Residue replacements in a minibinder against ribonuclease P protein

The target was the ribonuclease P protein component of Candidatus Trichorickettsia mobilis.

Target sequence: MAISSLKNQAAFDKINQKGQRLHSPYCTIVILENVSASLPKYTDHISLGMKVSKKLGNAVIRNKIKRRIRHLIRIIPCYNSLNINLALIFIPKKNFDKVEFATLVNTVSHMLNTKSSLRDR

Starting binder sequence: HEEEGLSEEEIERIKREAIRQANIIVLLYKKHGLKQAAKFLEMQIERVKKSGKKRDVYKLKLVVENLIEELREQQ

Folding the sequences together gives this model.
């Protein structure tokens, strides 16, 4: 599974406009499936963007939050056996850096698991 | 199979979810150690206890079965 960073504001805007929003007490995730413009067809790939507000803390705290998001996303490739390419914007909420890692994994895996059942409506 | 007349589609969805959860547990164990993996599993058990639904018990059984298979093959 490969993870790359979203490079520009246009990519962020497209995902934010067209993606599905998933909410939790600890974060919001905006996800857009089948983003394959420049990616190999049979490779699981996540294009990851982060919106870490300056209100969440100083640079040290924000960098810690970014590291936790990367580790979290590496753990949750729930589609390791699937050829799925995803674009994802991760938006952590207040106190994200203090949440126990297993709790974050549980929360985010649940969010991603239910996205395929939210297509009604 | 013993669930309240679940459709084949629902059964397949439950099986996929169980495989996914088992894989998360294995990755947590490998990357973050037994304590974090056990905490994640405990959360799944608590969810089943609170829901009381037979389909959730079925899913947890499948998670455990897949976890055993993954650990046997990996190590």
């Amino acid at each position: 599974m490969a993870i790359s960073s979203l490079k520009n504001q246009a990519a962020f805007d497209k995902i934010n406009q067209k993606g599905q929003r998933l909410h939790s007490p600890y974060c919001t995730i905006v996800i857009l499936e089948n983003v394959s413009a420049s990616l190999p067809k049979y490779t699981d790939h996540i294009s990851l963007g982060m919106k870490v507000s300056k209100k969440l803390g100083n640079a040290v705290i924000r960098n810690k939050i970014k590291r936790r998001i990367r580790h979290l996303i590496r753990i949750i490739p729930c589609y390791n056996s699937l050829n799925i390419n995803l674009a994802l914007i991760f938006i952590p909420k207040k106190n994200f850096d203090k949440v126990e890692f297993a709790t974050l994994v549980n929360t985010v895996s649940h969010m991603l698991n239910t996205k395929s059942s939210l297509r009604d409506r | 199979h013993e669930e309240e007349g679940l459709s084949e589609e629902e059964i397949e969805r439950i099986k996929r979810e169980a495989i996914r959860q088992a894989n998360i547990i294995v990755l947590l164990y490998k990357k973050h150690g037994l304590k974090q993996a056990a905490k994640f599993l405990e959360m799944q058990i608590e969810r089943v206890k609170k829901s009381g639904k037979k389909r959730d018990v079925y899913k947890l059984k499948l998670v455990v079965e897949n976890l055993i298979e993954e650990l046997r093959e990996q190590q």

All structures and binding effects described here were predicted by computation rather than measured.

The first candidate carried Lys39→Ile in the binder's second helix, where lysine lay against target Glu100 and Ala102 and formed a salt bridge with the glutamate. The replacement was predicted to enhance affinity, and this design became the baseline for further changes. Isoleucine kept both neighbours without the salt bridge, and binder Arg20 gained contact with target Pro77. Compact nonpolar packing may have been worth more here than an ion pair on a flexible side chain.

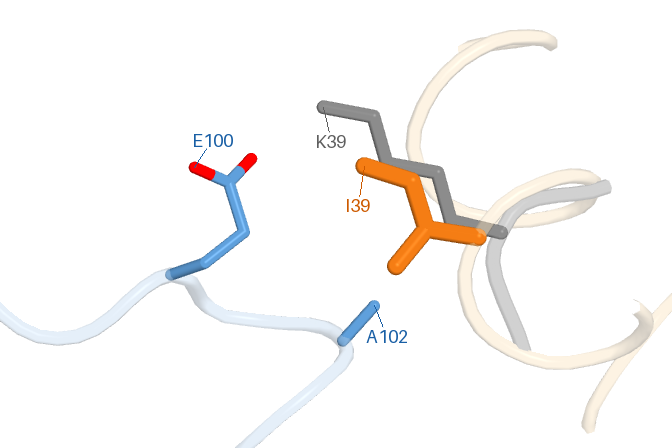
Lys39→Ile beside target Glu100 and Ala102, with the old side chain gray, the new one orange and target residues blue. Throughout, dashed lines are the polar contacts of just the one model drawn; the text goes by what most predictions agree on, which may be fewer bonds.

The next candidate combined Glu10→Asn and Ile24→Ser in the first helix. Glu10 had no stable target contact, while Ile24 rested on target Pro77. This binder was expected to bind far less avidly than the baseline and was dropped. No reliable bound arrangement emerged. Losing the nonpolar contact with proline was a plausible cause, although the two replacements were not separated.

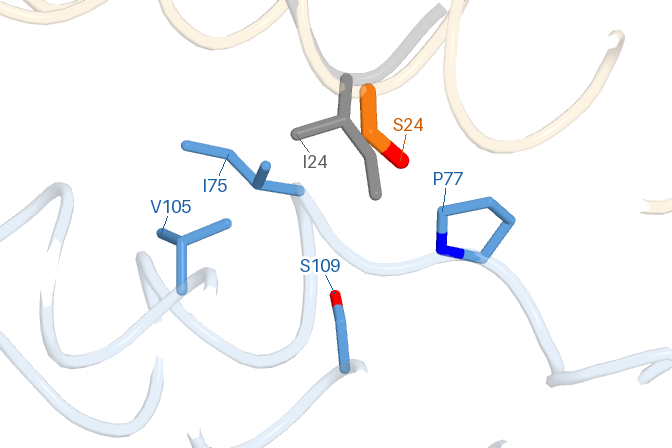
Ile24→Ser overlaid on the baseline pose, near target Ile75, Pro77, Val105 and Ser109.

Met43→Asn changed a second-helix residue that touched target Thr103 and Asn106. Calculations indicated that it favored complex formation, and it joined the baseline. Asparagine hydrogen-bonded to Thr103 and stayed against Asn106. New hydrogen bonds also linked the backbone of binder Phe40 to target Asn106, and binder Arg47 to target His110. A shorter side chain probably let the helix settle better against this polar patch.

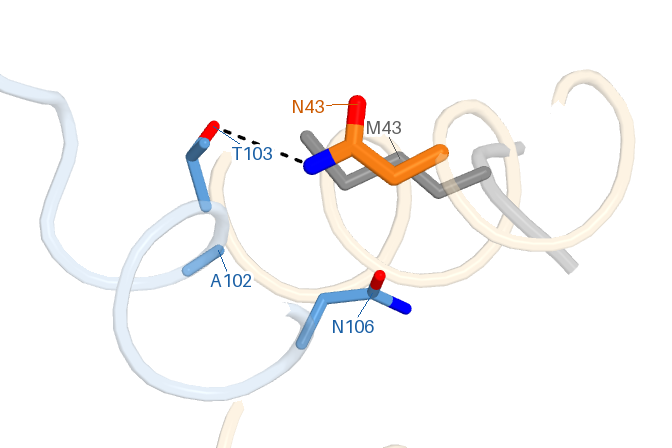
Met43→Asn with target Ala102, Thr103 and Asn106.

Ile24→Leu and Leu28→Gln were then tried together in the first helix, where Ile24 met target Pro77 and Leu28 met target Phe101 and Ala102. The variant's predicted hold on the target was much looser than the baseline's, and neither replacement was kept. Its position on the target was uncertain. Placing a polar amide against phenylalanine may have been costly, but the altered shape at position 24 could also have contributed.

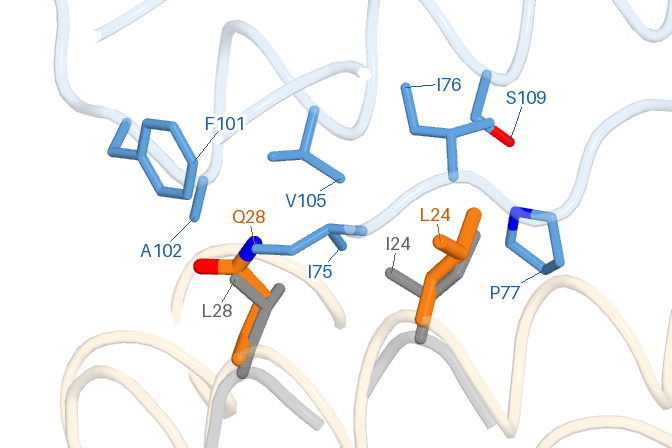
Ile24→Leu and Leu28→Gln overlaid on the baseline pose, near target Pro77, Phe101, Ala102 and Val105.

Leu28→Trp replaced that leucine alone, at its contact with target Phe101 and Ala102. In the modelled complex this was a strongly affinity-reducing change, so leucine stayed. The new contacts could not be assigned with confidence. Tryptophan is hydrophobic too, but its double ring was probably too large for the space.

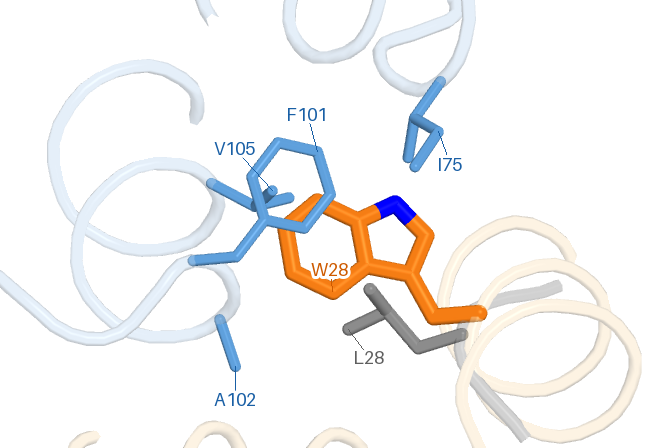
Leu28→Trp overlaid on the baseline pose, among target Ile75, Phe101, Ala102 and Val105.

Leu28→Ile exchanged the leucine beside target Phe101 and Ala102 for its isomer. The binder was predicted to bind much less avidly than the baseline and was set aside. Again there was no dependable model of the complex. Since size and hydrophobicity were nearly unchanged, the site seemed sensitive to shape: isoleucine branches closer to the backbone than leucine does.

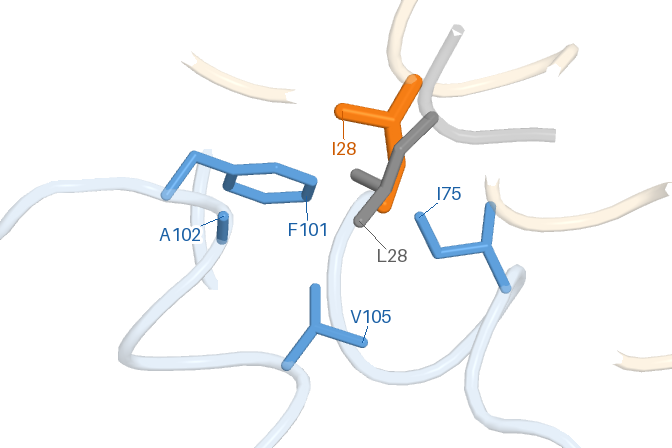
Leu28→Ile with target Ile75, Phe101, Ala102 and Val105.

Gln36→Ile altered a second-helix glutamine that hydrogen-bonded to target Glu100 and to the backbone of target Ala102, against which it also rested. According to the calculations, this heavily disfavored complex formation, and the baseline stood. The variant could not be placed reliably. An isoleucine side chain cannot form hydrogen bonds, so it likely left those target groups without a partner.

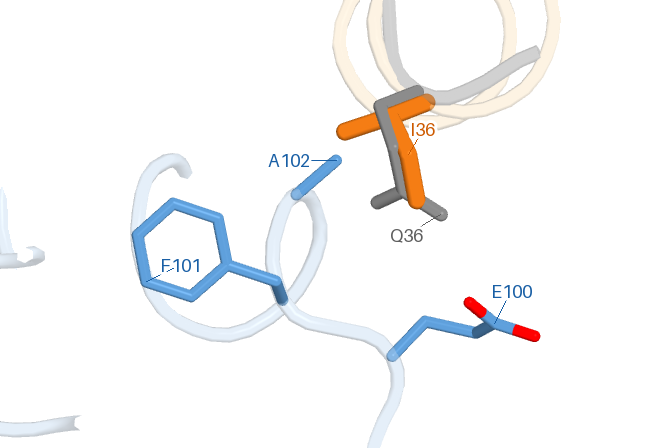
Gln36→Ile overlaid on the baseline pose, beside target Glu100, Phe101 and Ala102.

Phe40→His changed the second-helix ring that covered target Val105 and Asn106, at a position whose backbone also bonded to Asn106. Judged against the baseline, the computed hold was far looser, and phenylalanine was retained. Histidine touched the same residues, but the backbone bond disappeared, as did the bond from binder Gln44 to Asn106. Binder Gln21 gained one to target Ser109. The smaller, more polar ring was probably a poorer match for valine.

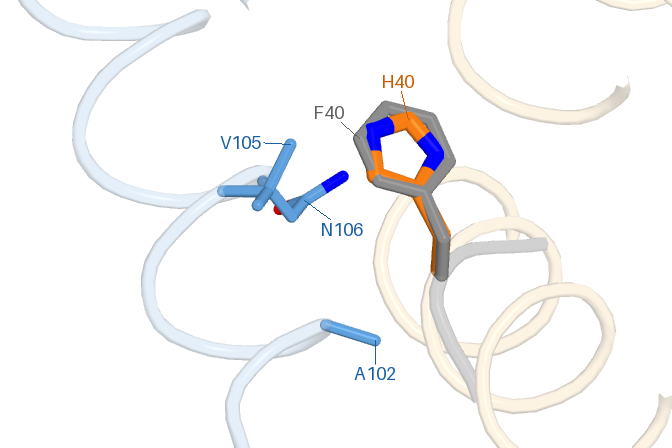
Phe40→His with target Ala102, Val105 and Asn106.

Glu17→Asp shortened a first-helix side chain that only grazed target Asn113. The change was predicted to be affinity-neutral and was not adopted. Aspartate made similarly faint contact, while binder Arg47 lost its hydrogen bond to target His110. With the charge preserved and so little contact at stake, length apparently mattered little.

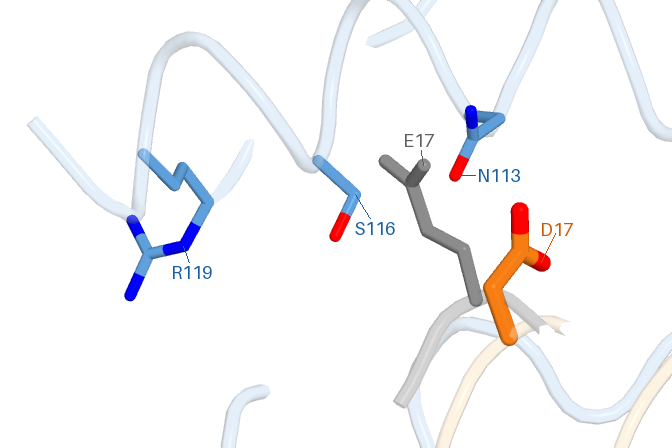
Glu17→Asp near target Asn113, Ser116 and Arg119.

Asn43→Thr replaced the asparagine that bonded to target Thr103 and touched target Asn106. This candidate was expected to bind far less avidly than the baseline, so Asn43 remained. No trustworthy bound structure was obtained. Although threonine is also small and polar, its branch next to the backbone may have crowded the interface or strained the helix.

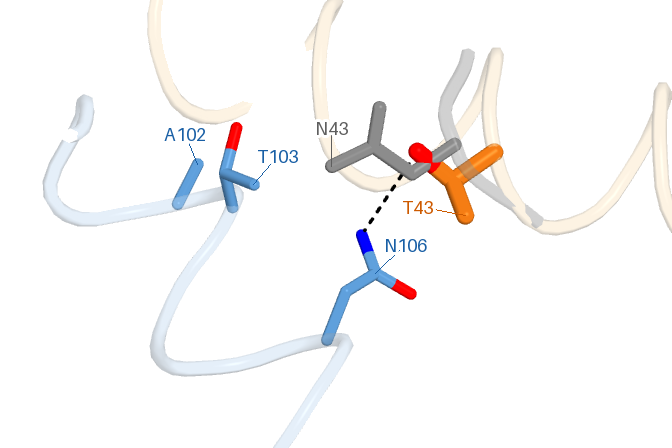
Asn43→Thr with target Ala102, Thr103 and Asn106.

Leu27→Arg changed a first-helix leucine lying against target Ile75. Calculations showed complex formation to be favored, and the replacement was carried forward. Arginine preserved the contact and added a hydrogen bond to the Ile75 backbone. Binder Arg16 gained a bond to the target backbone at Asp120, and binder Arg20 at Arg119 and Arg121, while binder Arg47 lost its bond to target His110. Arginine probably suited the site because its hydrocarbon stem could pack while its tip reached a backbone carbonyl.

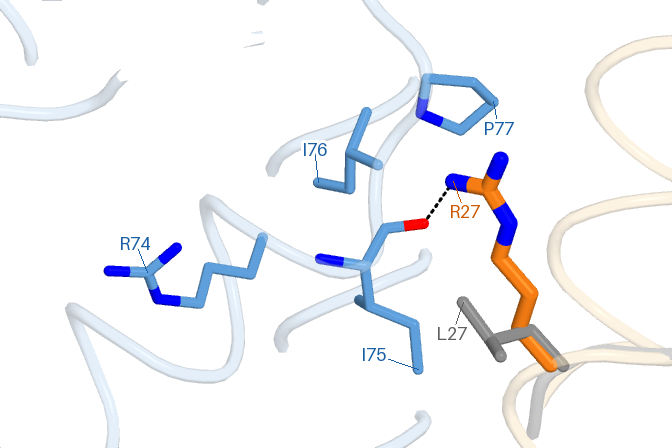
Leu27→Arg beside target Arg74, Ile75, Ile76 and Pro77.

Another candidate paired His32→Tyr in the first helix with Gln44→Glu in the second. His32 touched target Phe101, and Gln44 hydrogen-bonded to target Asn106. The predicted hold was firmer than the baseline's, and both replacements were kept. Tyrosine lay against target Ile75 and Phe101 and bonded to target His71, while glutamate bonded to target Asn106 and His110. Binder Arg20 and Gln21 gained bonds to the target's Pro77 backbone and His110, respectively. Binder Arg13 lost both a salt bridge with target Asp120 and a like-charge contact with target Arg119. Each new side chain reached a target histidine, so either or both could have helped.

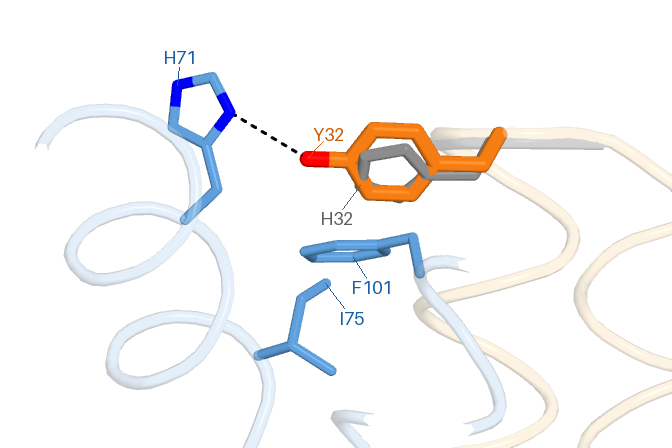
His32→Tyr with target His71, Ile75 and Phe101.

Arg20→Met replaced a first-helix arginine that rested on target Pro77 and bonded to its backbone. The modelled effect on affinity was neutral, leaving the baseline unchanged. Methionine gave up the hydrogen bond but touched target Pro77 and Cys78, so added nonpolar contact may have offset the loss.

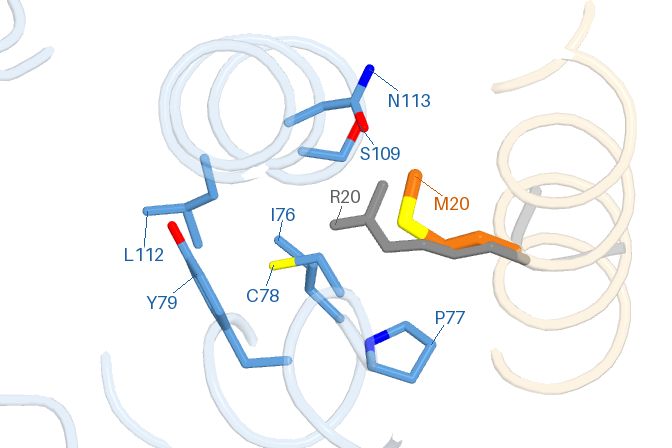
Arg20→Met near target Pro77, Cys78, Tyr79 and Asn113.

Glu17→Leu removed a glutamate that, in this baseline, both touched and hydrogen-bonded to target Asn113. The binder was predicted to bind about as avidly as before, and Glu17 stayed. Leucine maintained the contact without the bond, and binder Arg20 lost its bond to target Pro77. These hydrogen bonds seemed to contribute little, perhaps because water could satisfy the same groups.

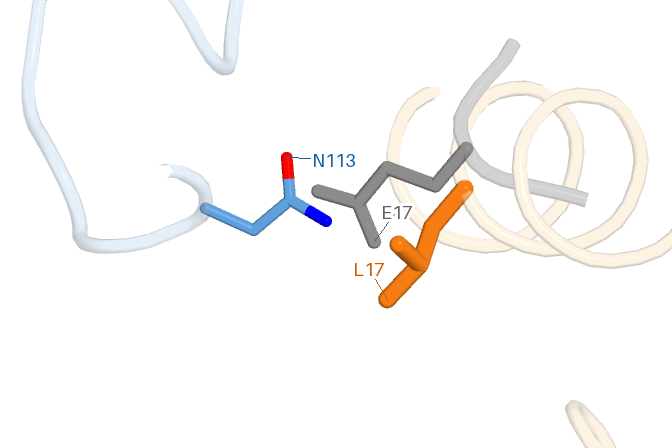
Glu17→Leu beside target Asn113.

Arg20→Met was next combined with Glu65→Lys. Arg20 touched and bonded to target Pro77, whereas Glu65, in the third helix, had no lasting target contact. Calculations indicated that the pair was neutral toward complex formation, and it was not retained. Methionine now lay against target Cys78 and Tyr79, and lysine found no steady partner on the target. The charge reversal probably sat too far from the interface to matter.

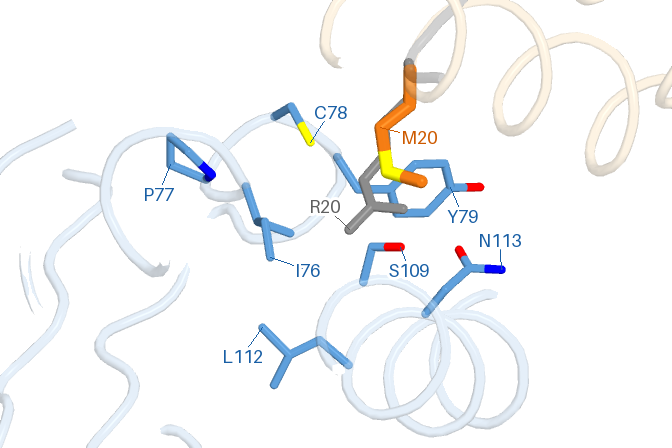
Arg20→Met with target Pro77, Cys78, Tyr79 and Leu112.

Ile24→Gln changed the first-helix isoleucine resting on target Pro77. Compared with the baseline, the modelled hold was much looser, so isoleucine was kept. Glutamine touched target Pro77 and Val105 and bonded to target Ser109, but binder Glu17 lost contact with target Asn113, and binder Arg20 lost its bond to Pro77. The new hydrogen bond probably did not repay the cost of moving an amide from water into largely nonpolar surroundings.

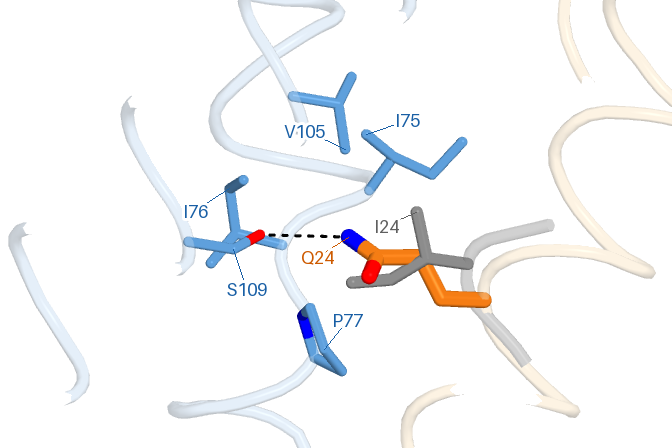
Ile24→Gln among target Ile75, Pro77, Val105 and Ser109.

Ile39→Arg put a positive charge where isoleucine met target Glu100 and Ala102. This was predicted to reduce affinity sharply and was discarded. Arginine touched both residues and formed a salt bridge with Glu100, but binder Lys35 lost its own bridge to that glutamate, and binder Gln21 lost its bond to target His110. Arginine may simply have displaced an existing ion pair while sacrificing isoleucine's compact fit.

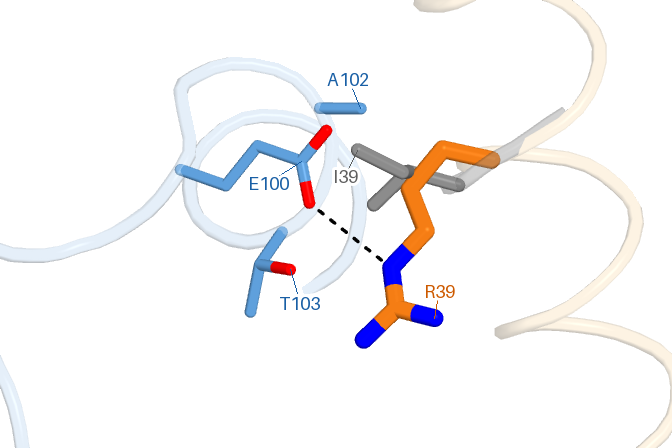
Ile39→Arg with target Glu100, Ala102 and Thr103.

Asn43→Gly removed the side chain that bonded to target Thr103 and lay against target Asn106. The binder was expected to bind roughly as avidly as the baseline, which kept its asparagine. Glycine only brushed Asn106, and binder Arg20 lost its bond to target Pro77. The Thr103 bond thus appeared dispensable, suggesting that the earlier predicted gain at this position owed more to removing methionine's bulk.

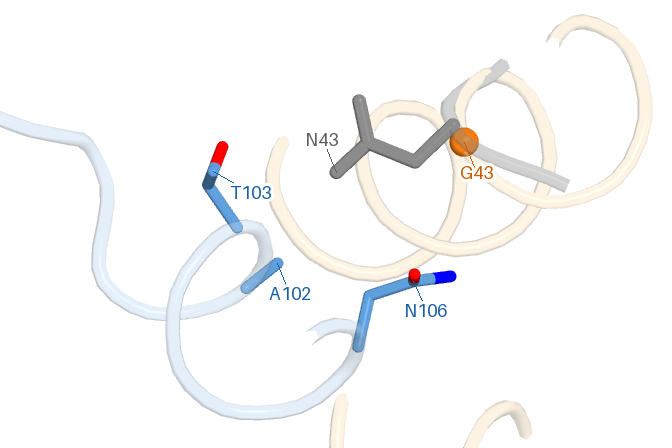
Asn43→Gly near target Ala102, Thr103 and Asn106.

Arg20→Met and Ile39→Met together replaced the arginine bonded to target Pro77 and the isoleucine against target Glu100 and Ala102. In the calculations, the pair disfavored complex formation, and the baseline stood. Binder Met20 touched target Pro77 and Asn113, and Met39 kept isoleucine's neighbours. Binder Asn43 gained a bond to target Asn106, while binder Glu17 and Gln21 lost theirs to target Asn113 and His110. Because Arg20→Met alone had been neutral, the flexible methionine at position 39 was the likelier cause, though a combined effect remained possible.

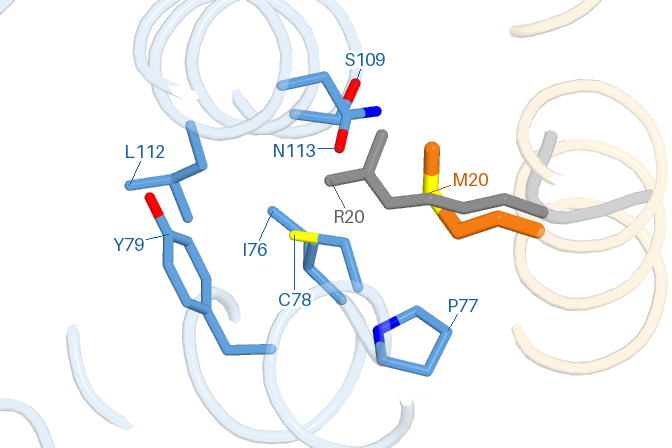
Arg20→Met beside target Pro77, Cys78, Ser109 and Asn113.

The best design overall carried Leu27→Arg, His32→Tyr, Lys39→Ile, Met43→Asn and Gln44→Glu. It was predicted to bind far better than the starting design, with a confidently modelled interface.

Final binder sequence: HEEEGLSEEEIERIKREAIRQANIIVRLYKKYGLKQAAIFLENEIERVKKSGKKRDVYKLKLVVENLIEELREQQ

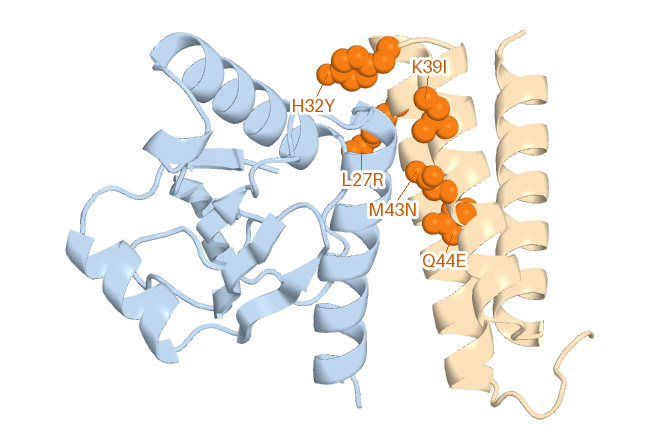
The whole final complex, with the target pale blue, the binder pale orange and side chains that differ from the start as orange spheres.

The predictions favored a binder whose first two helices presented closely fitted nonpolar side chains: Ile24 on target Pro77, Leu28 among target Ile75, Phe101 and Val105, Phe40 over target Val105 and Asn106, and Ile39 against target Glu100 and Ala102. Around these, they favored residues that could both pack and hydrogen-bond, namely Arg27 at the target's Ile75 backbone, Gln36 at target Glu100 and Ala102, and Tyr32 and Glu44, tested only together, at target His71 and His110. Binder position 43 did best with asparagine or glycine, while positions 17, 20 and 65 tolerated the alternatives tried without gaining from them.

The predictions argued against polar replacements at binder positions 24 and 40, a bulkier or differently branched residue at 28, loss of the hydrogen-bonding amide at 36, a long positive side chain at 39, and methionine or threonine at 43. An added hydrogen bond or salt bridge tended not to improve predicted binding when it came at the expense of a well-fitted nonpolar side chain.